The site on the chemotaxis protein CheW posed a mixed chemical problem: its strands and loops placed aliphatic side chains among arginines and acidic residues, so a binder had to cover nonpolar surface while accommodating both kinds of charge. The binder was a 117-residue nanobody, numbered here sequentially rather than by an antibody scheme. All structures and outcomes were computed, and none was checked by experiment.

Target sequence: MTTSHNQIGKPAQNDNRGEGNGRELVAFRIGEQEFCVDIMSVREIRGWTPATPIPHAPSYVNGVINLRGAVLPIVDLAARLGFPKTQPTARSVIIVARSQQQLFGLLVDAVSDILTVTDDALQPPPDMATEFAKQFVRGVMALEGRMVSLIATDNVLPQLRDAA

Starting nanobody: QVQLQESGGGLVQPGGSLRLSCAASGSISSINFEGWYRQAPGKQRELVAAILLKRFTEYADSVKGRFTISRDNAKNTVYLQMNSLKPEDTAVYYCTAGNYTRGIDYWGQGTQVTVSS

In silico complex, binder last:
Amino acid sequence: MTTSHNQIGKPAQNDNRGEGNGRELVAFRIGEQEFCVDIMSVREIRGWTPATPIPHAPSYVNGVINLRGAVLPIVDLAARLGFPKTQPTARSVIIVARSQQQLFGLLVDAVSDILTVTDDALQPPPDMATEFAKQFVRGVMALEGRMVSLIATDNVLPQLRDAA
Amino acid sequence: QVQLQESGGGLVQPGGSLRLSCAASGSISSINFEGWYRQAPGKQRELVAAILLKRFTEYADSVKGRFTISRDNAKNTVYLQMNSLKPEDTAVYYCTAGNYTRGIDYWGQGTQVTVSS
Repeated sequence: MTTSHNQIGKPAQNDNRGEGNGRELVAFRIGEQEFCVDIMSVREIRGWTPATPIPHAPSYVNGVINLRGAVLPIVDLAARLGFPKTQPTARSVIIVARSQQQLFGLLVDAVSDILTVTDDALQPPPDMATEFAKQFVRGVMALEGRMVSLIATDNVLPQLRDAA
Repeated sequence: QVQLQESGGGLVQPGGSLRLSCAASGSISSINFEGWYRQAPGKQRELVAAILLKRFTEYADSVKGRFTISRDNAKNTVYLQMNSLKPEDTAVYYCTAGNYTRGIDYWGQGTQVTVSS
């Protein structure tokens, strides 16, 4: 038997073994605000495609897509954080992530770059965010004139098993 | 300003292999997308393979499992390893660089790949 397992995300696991001690984060935008997620949670990044709506799903679930035979729920991250729902465009991006053994997509407005930071760069979330949004943000970082919020990836997972 | 230089094209028999190289020079700090496009006679350019953020890869369905994109960060060079080549892979291959959201900013001059018995 040839090795038949799909190797999604496999090359990313070995790229930075010798380059430094920093934590790598994928930076992206929702409107004028900048966010990030830990790169170890990210399996791939792809352009937006329309999602199939799920009846009775939470409003922040944009729908599902078929990713190489797997059904992938798409979280509208703006909506998840309590902002107005995303109006997706051809420039919109899906960040495919895994958390708690669940694979899901994050719909965002654009990707920026990979940030390398140390643990001491992370500060508690500021009080300027809504109390609702703060549950989804692990902390914030001020990086060379940028304010970047680290998403608590486990907390943005879609809650699909409670469908009515 | 970025300049892209391709190399490694040529004539190869079906089932053979080639490795394309794309050396980048100049400032690339704003670039987050690097890739290979190809154009066969009478056809539109199509994406072959891409690497986003120097980490995440994407392939056209027609080349998955046969082609591999990679990069050497020290040399600012992107490679396309092409295995199990078919006559349908015959095209001019272009190295590209740009921003994933905004589009492609830079194109190489192209290198011919011909797969023929």

In the starting model, the binder's CDR2 residues L52, L53 and F56 covered a largely nonpolar patch including target V26, I39, V42, I45 and I114, while R55 formed a salt bridge with target E24. In CDR3, Y100 lay against target R46 and V93, and T101 against target R91 and A110. CDR1 residue N32 hydrogen-bonded to the target backbone at S112. Each mutant was compared with its parent, the best design up to that point.

## Mutant 1: R55E/T101F

For the R55E/T101F variant, predicted binding deteriorated. No reliable binding mode emerged. R55 had paired with target E24 and hydrogen-bonded to target N16, so glutamate may have replaced attraction with repulsion. Phenylalanine also added bulk near target R91 and A110, and the two effects could not be separated.

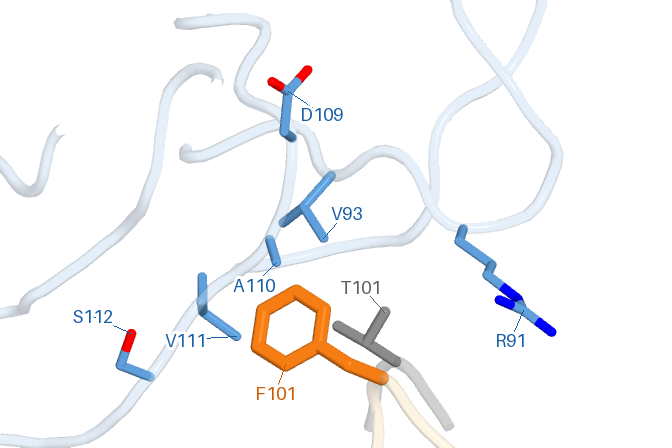
T101F overlaid on the parent's pose near target R91, V93 and A110, with the old side chain gray, the new one orange and target residues blue. These views use one predicted model apiece and draw its polar contacts as dashes; the description keeps to bonds found in a majority of the models.

## Mutant 2: L52Y

Relative to the parent, L52Y was predicted to bind far better. Leucine had touched only target I45. Tyrosine kept that contact, reached target R46 and V93, and hydrogen-bonded to the G47 backbone. A ring with a polar tip plausibly suited this mix of aliphatic surface and exposed backbone.

The pose also shifted. Binder E58 took up contacts with target R46 and the G47 backbone, which binder Y100 relinquished as it replaced T101 against target R91. This mutant became the parent.

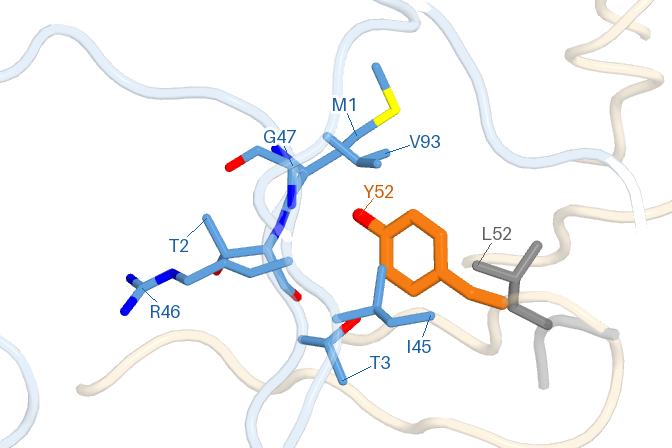
L52Y with target I45, R46, G47 and V93.

## Mutant 3: E58W/Y100V

The E58W/Y100V variant showed much poorer predicted binding. Its placement on the target was uncertain. Tryptophan removed an acidic group beside target R46 and G47, while valine shortened the side chain that had reached target R91 and V93. Either change could have been responsible.

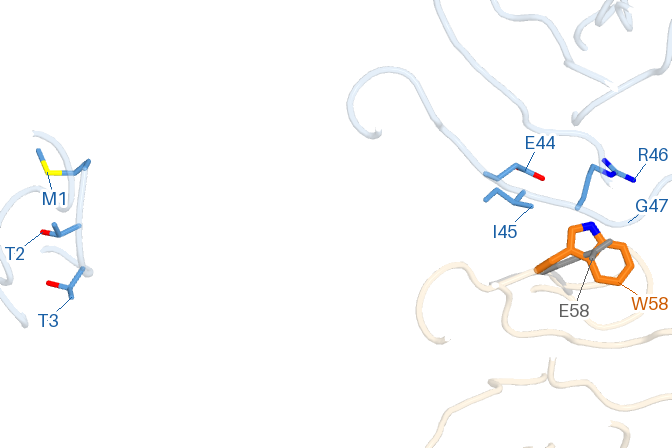
E58W near target I45, R46 and G47.

## Mutant 4: Y52I/F56L

Computed binding for Y52I/F56L was far weaker. The complex could not be modelled with confidence. Both edits kept nonpolar character but removed a ring: Y52 had spanned target I45, R46 and V93, and F56 had covered target V26, I39, V42 and I45. Hydrophobicity alone appeared insufficient.

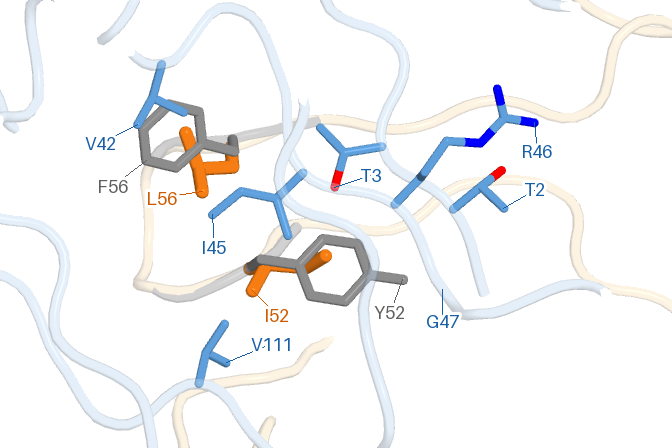
Y52I/F56L overlaid on the parent's pose near target V42, I45, R46 and G47.

## Mutant 5: R55M/T101S

R55M/T101S left the nanobody a much weaker binder in the prediction. No dependable pose was found. Methionine could in principle still lie against target I114, but offered no charge to target E24. Serine removed a methyl group from the residue now touching target R29, so the loss could not be assigned to charge alone.

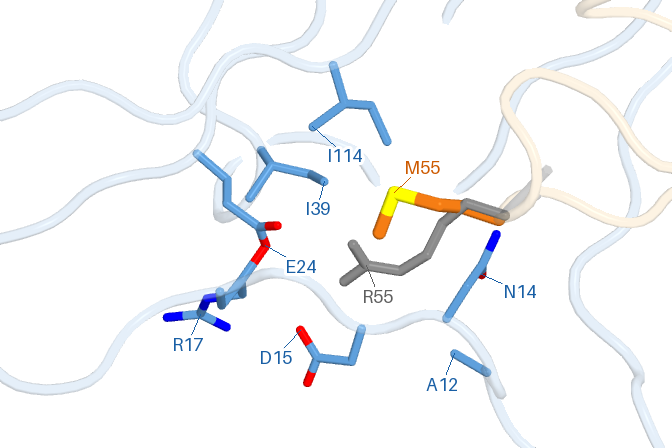
R55M overlaid on the parent's pose near target E24, I39 and I114.

## Mutant 6: T57N/Y59K

For the T57N/Y59K variant, modelled binding was essentially unchanged. Asparagine grazed target I45 as threonine had, and neither residue at position 59 made lasting contact. These peripheral positions seemed to tolerate the polar replacements, and the parent was retained.

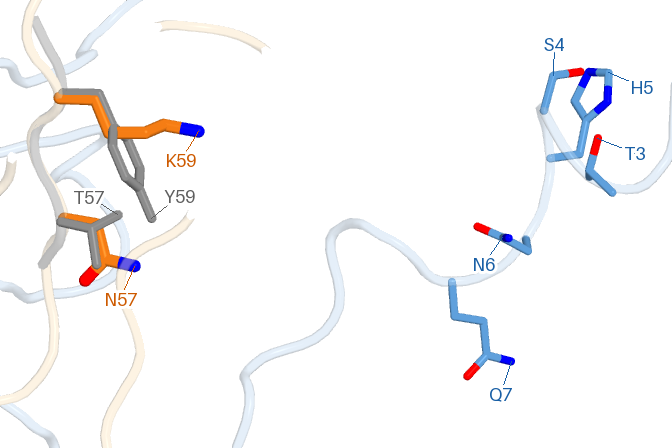
T57N/Y59K near target residues T3 to Q7.

## Mutant 7: Y52N/Y100D

Relative to the parent, Y52N/Y100D was expected to bind worse. In a shifted pose, N52 touched target I45 and hydrogen-bonded to its backbone, but no longer reached R46, G47 or V93. D100 formed a salt bridge with target R91 while losing V93, and binder T101 gained a hydrogen bond to the target's V111 backbone. The new polar contacts apparently did not repay the loss of the rings.

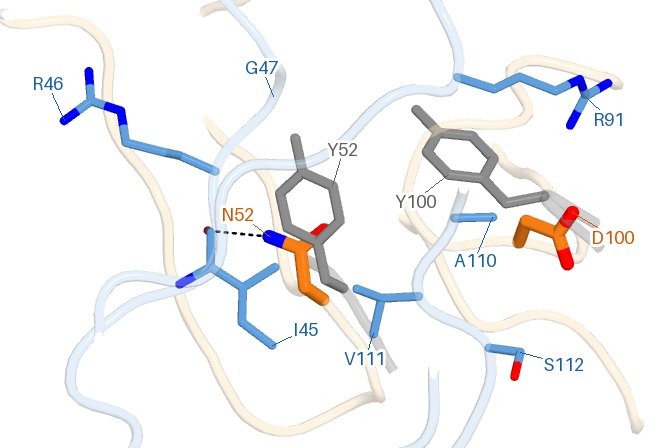
Y52N/Y100D with target I45, R46, G47 and R91.

## Mutant 8: R55T/E58D

The R55T/E58D variant showed far poorer computed binding. Its orientation remained unresolved. Threonine could not reproduce the salt bridge to target E24. Aspartate kept the charge at position 58 but was one methylene shorter, perhaps too short for target R46 and G47. Neither edit was examined alone.

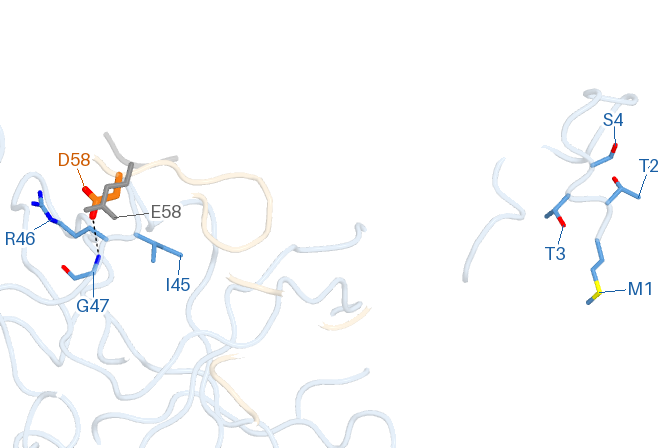
E58D near target I45, R46 and G47.

## Mutant 9: F56I

The calculation for F56I gave much weaker binding. This single edit was enough to leave the nanobody without a well-defined pose. A smaller, β-branched side chain probably could not cover the patch formed by target V26, I39, V42 and I45 as the flat ring had.

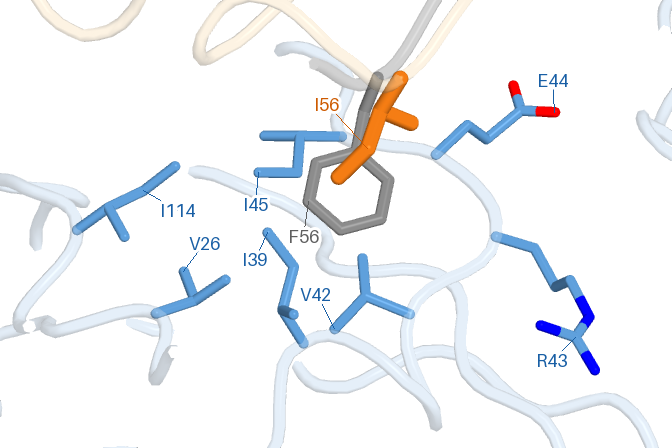
F56I near target V26, I39, V42 and I45.

## Mutant 10: T101V/R102K

T101V/R102K made the nanobody a stronger predicted binder. Valine, similar to threonine in shape but with a methyl in place of the hydroxyl, kept the contact with target R29 and added one with S112. Position 102 made no persistent contact as either residue. Closer nonpolar packing at 101 was a plausible cause, although it was not isolated. Both edits were carried forward.

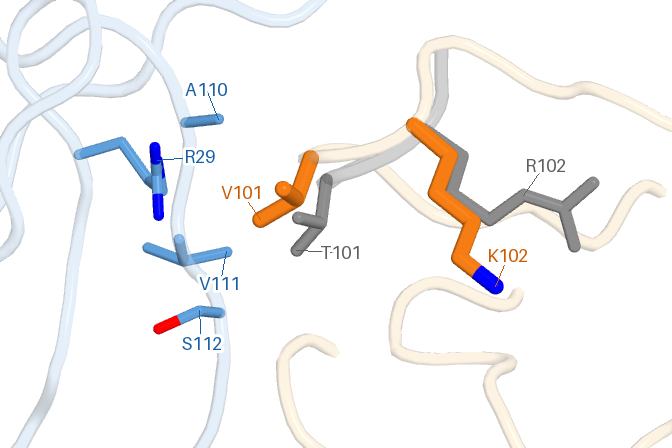
T101V/R102K near target R29 and S112.

## Mutant 11: G98A/Y100L

For the G98A/Y100L variant, predicted binding improved. L100 stayed against target R91 and added a main-chain hydrogen bond to it, but gave up V93. Binder G103 and D105 also lost their hydrogen bond and salt bridge, respectively, to R91, so the contacts did not readily explain the gain. A98 stayed clear of the target, though it may have stiffened CDR3. Both edits entered the parent.

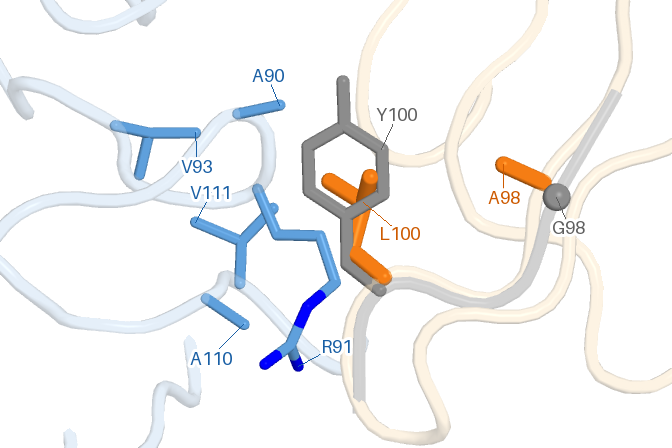
G98A/Y100L near target R91 and V93.

## Mutant 12: Y52V/T57V

Compared with the parent, Y52V/T57V was modelled as binding far worse. V52 retained only target I45, losing R46, V93 and the hydrogen bond to G47. V57 lost a marginal contact with I45, and framework residue K64 came against target R68, a like charge. The lost reach at position 52 was the likeliest cause.

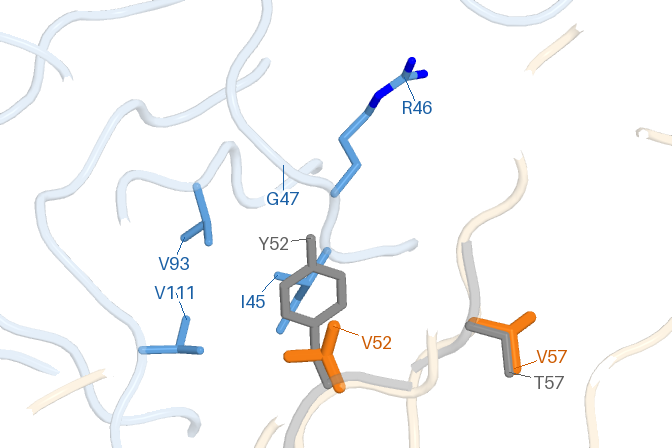
Y52V/T57V with target I45, R46, G47 and V93.

## Mutant 13: R55K/L100M

The R55K/L100M variant showed about the same predicted binding. Lysine lay against target I39 and I114 without the salt bridge to E24. Methionine traded target R91 for V93, while binder G103 and D105 regained their bonds to R91. The salt bridge at position 55 therefore seemed dispensable here, although gains and losses may have cancelled. The parent was kept.

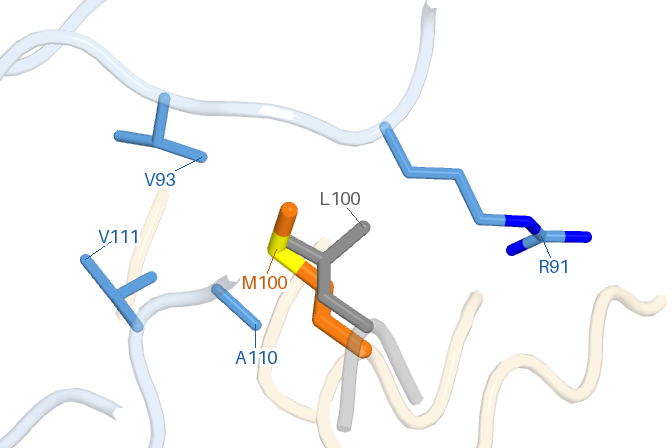
L100M near target R91 and V93.

## Mutant 14: Y52Q

Computed binding for Y52Q was much weaker. Glutamine touched only target I45 and, despite its amide, did not reproduce the hydrogen bond to G47. This isolated edit suggested that tyrosine's size and rigidity were needed to cover target R46 and V93 and position a polar group.

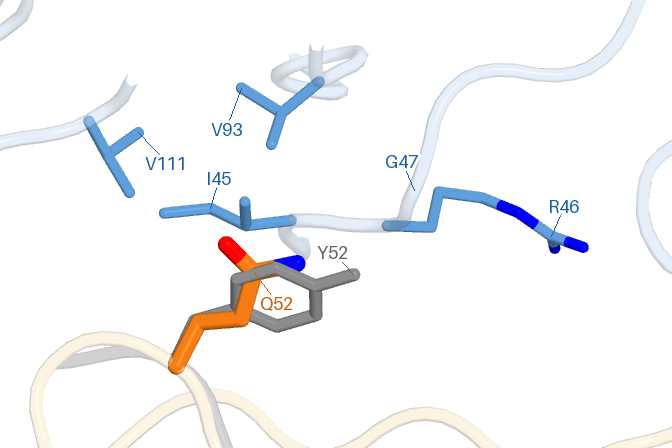
Y52Q with target I45, R46, G47 and V93.

## Mutant 15: I31L

I31L left the nanobody about as good a binder in the model. Neither isomer at this CDR1 position engaged the target consistently, which fitted the neutral result. The edit was not adopted.

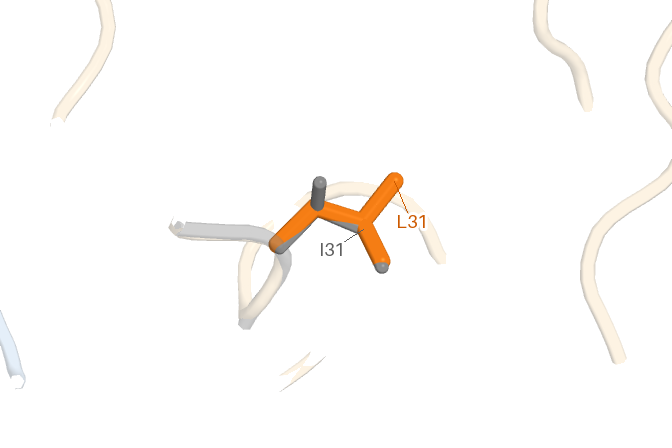
I31L, with no target residue close enough to be drawn.

## Mutant 16: Y52V/E58F

For the Y52V/E58F variant, predicted binding deteriorated sharply. No credible pose was obtained. The edits replaced both side chains that had engaged target R46 and the G47 backbone with purely nonpolar ones. A ring at position 58 evidently did not make up for the one removed at 52.

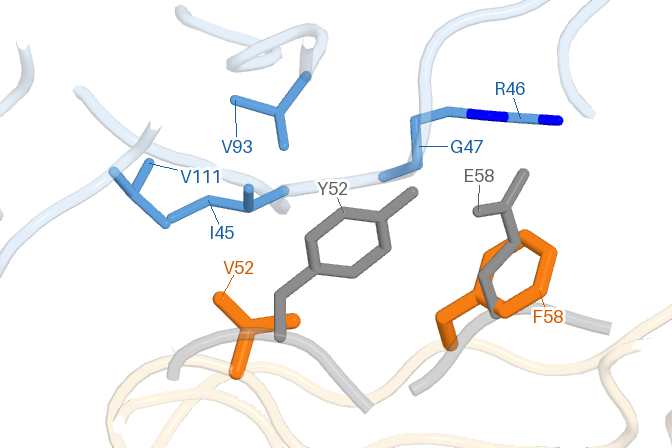
Y52V/E58F near target I45, R46, G47 and V93.

## Final design and site preferences

The best design was mutant 11, carrying L52Y/G98A/Y100L/T101V/R102K. It had a confidently modelled interface and was predicted to bind far better than the starting nanobody.

Final nanobody: QVQLQESGGGLVQPGGSLRLSCAASGSISSINFEGWYRQAPGKQRELVAAIYLKRFTEYADSVKGRFTISRDNAKNTVYLQMNSLKPEDTAVYYCTAANLVKGIDYWGQGTQVTVSS

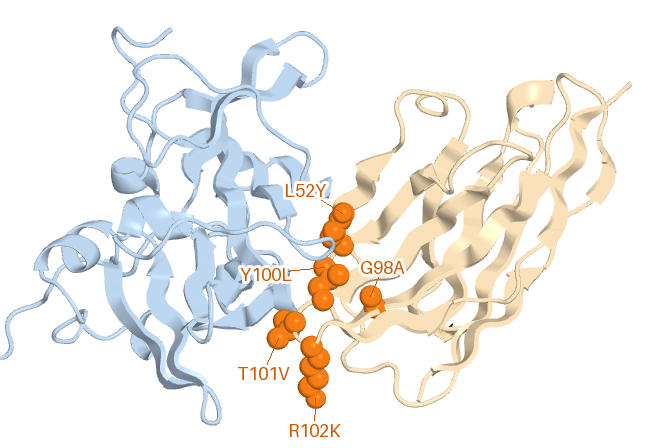
The final complex, with the target pale blue, the binder pale orange and side chains that differ from the start as orange spheres.

The predictions favored an interface built on aromatic residues in CDR2: tyrosine at 52, spanning target I45, R46 and V93 and bonding to the G47 backbone, and phenylalanine at 56, covering target V26, I39, V42 and I45. They also favored a long, positive side chain at 55, near target E24 and I114, and glutamate at 58, beside target R46, although these preferences rested on paired edits. Binder N32 and L53, which engaged the target strand from V111 to I114, were never varied.

In CDR3, the models favored moderate nonpolar side chains: leucine or possibly methionine at 100, near target R91, and valine at 101, against target R29 and S112. Positions 31, 57, 59 and 102 appeared more tolerant. The changes to avoid, by these predictions, were removing either CDR2 ring, neutralizing or reversing the charge at 55, and shortening E58 or replacing it with an aromatic residue.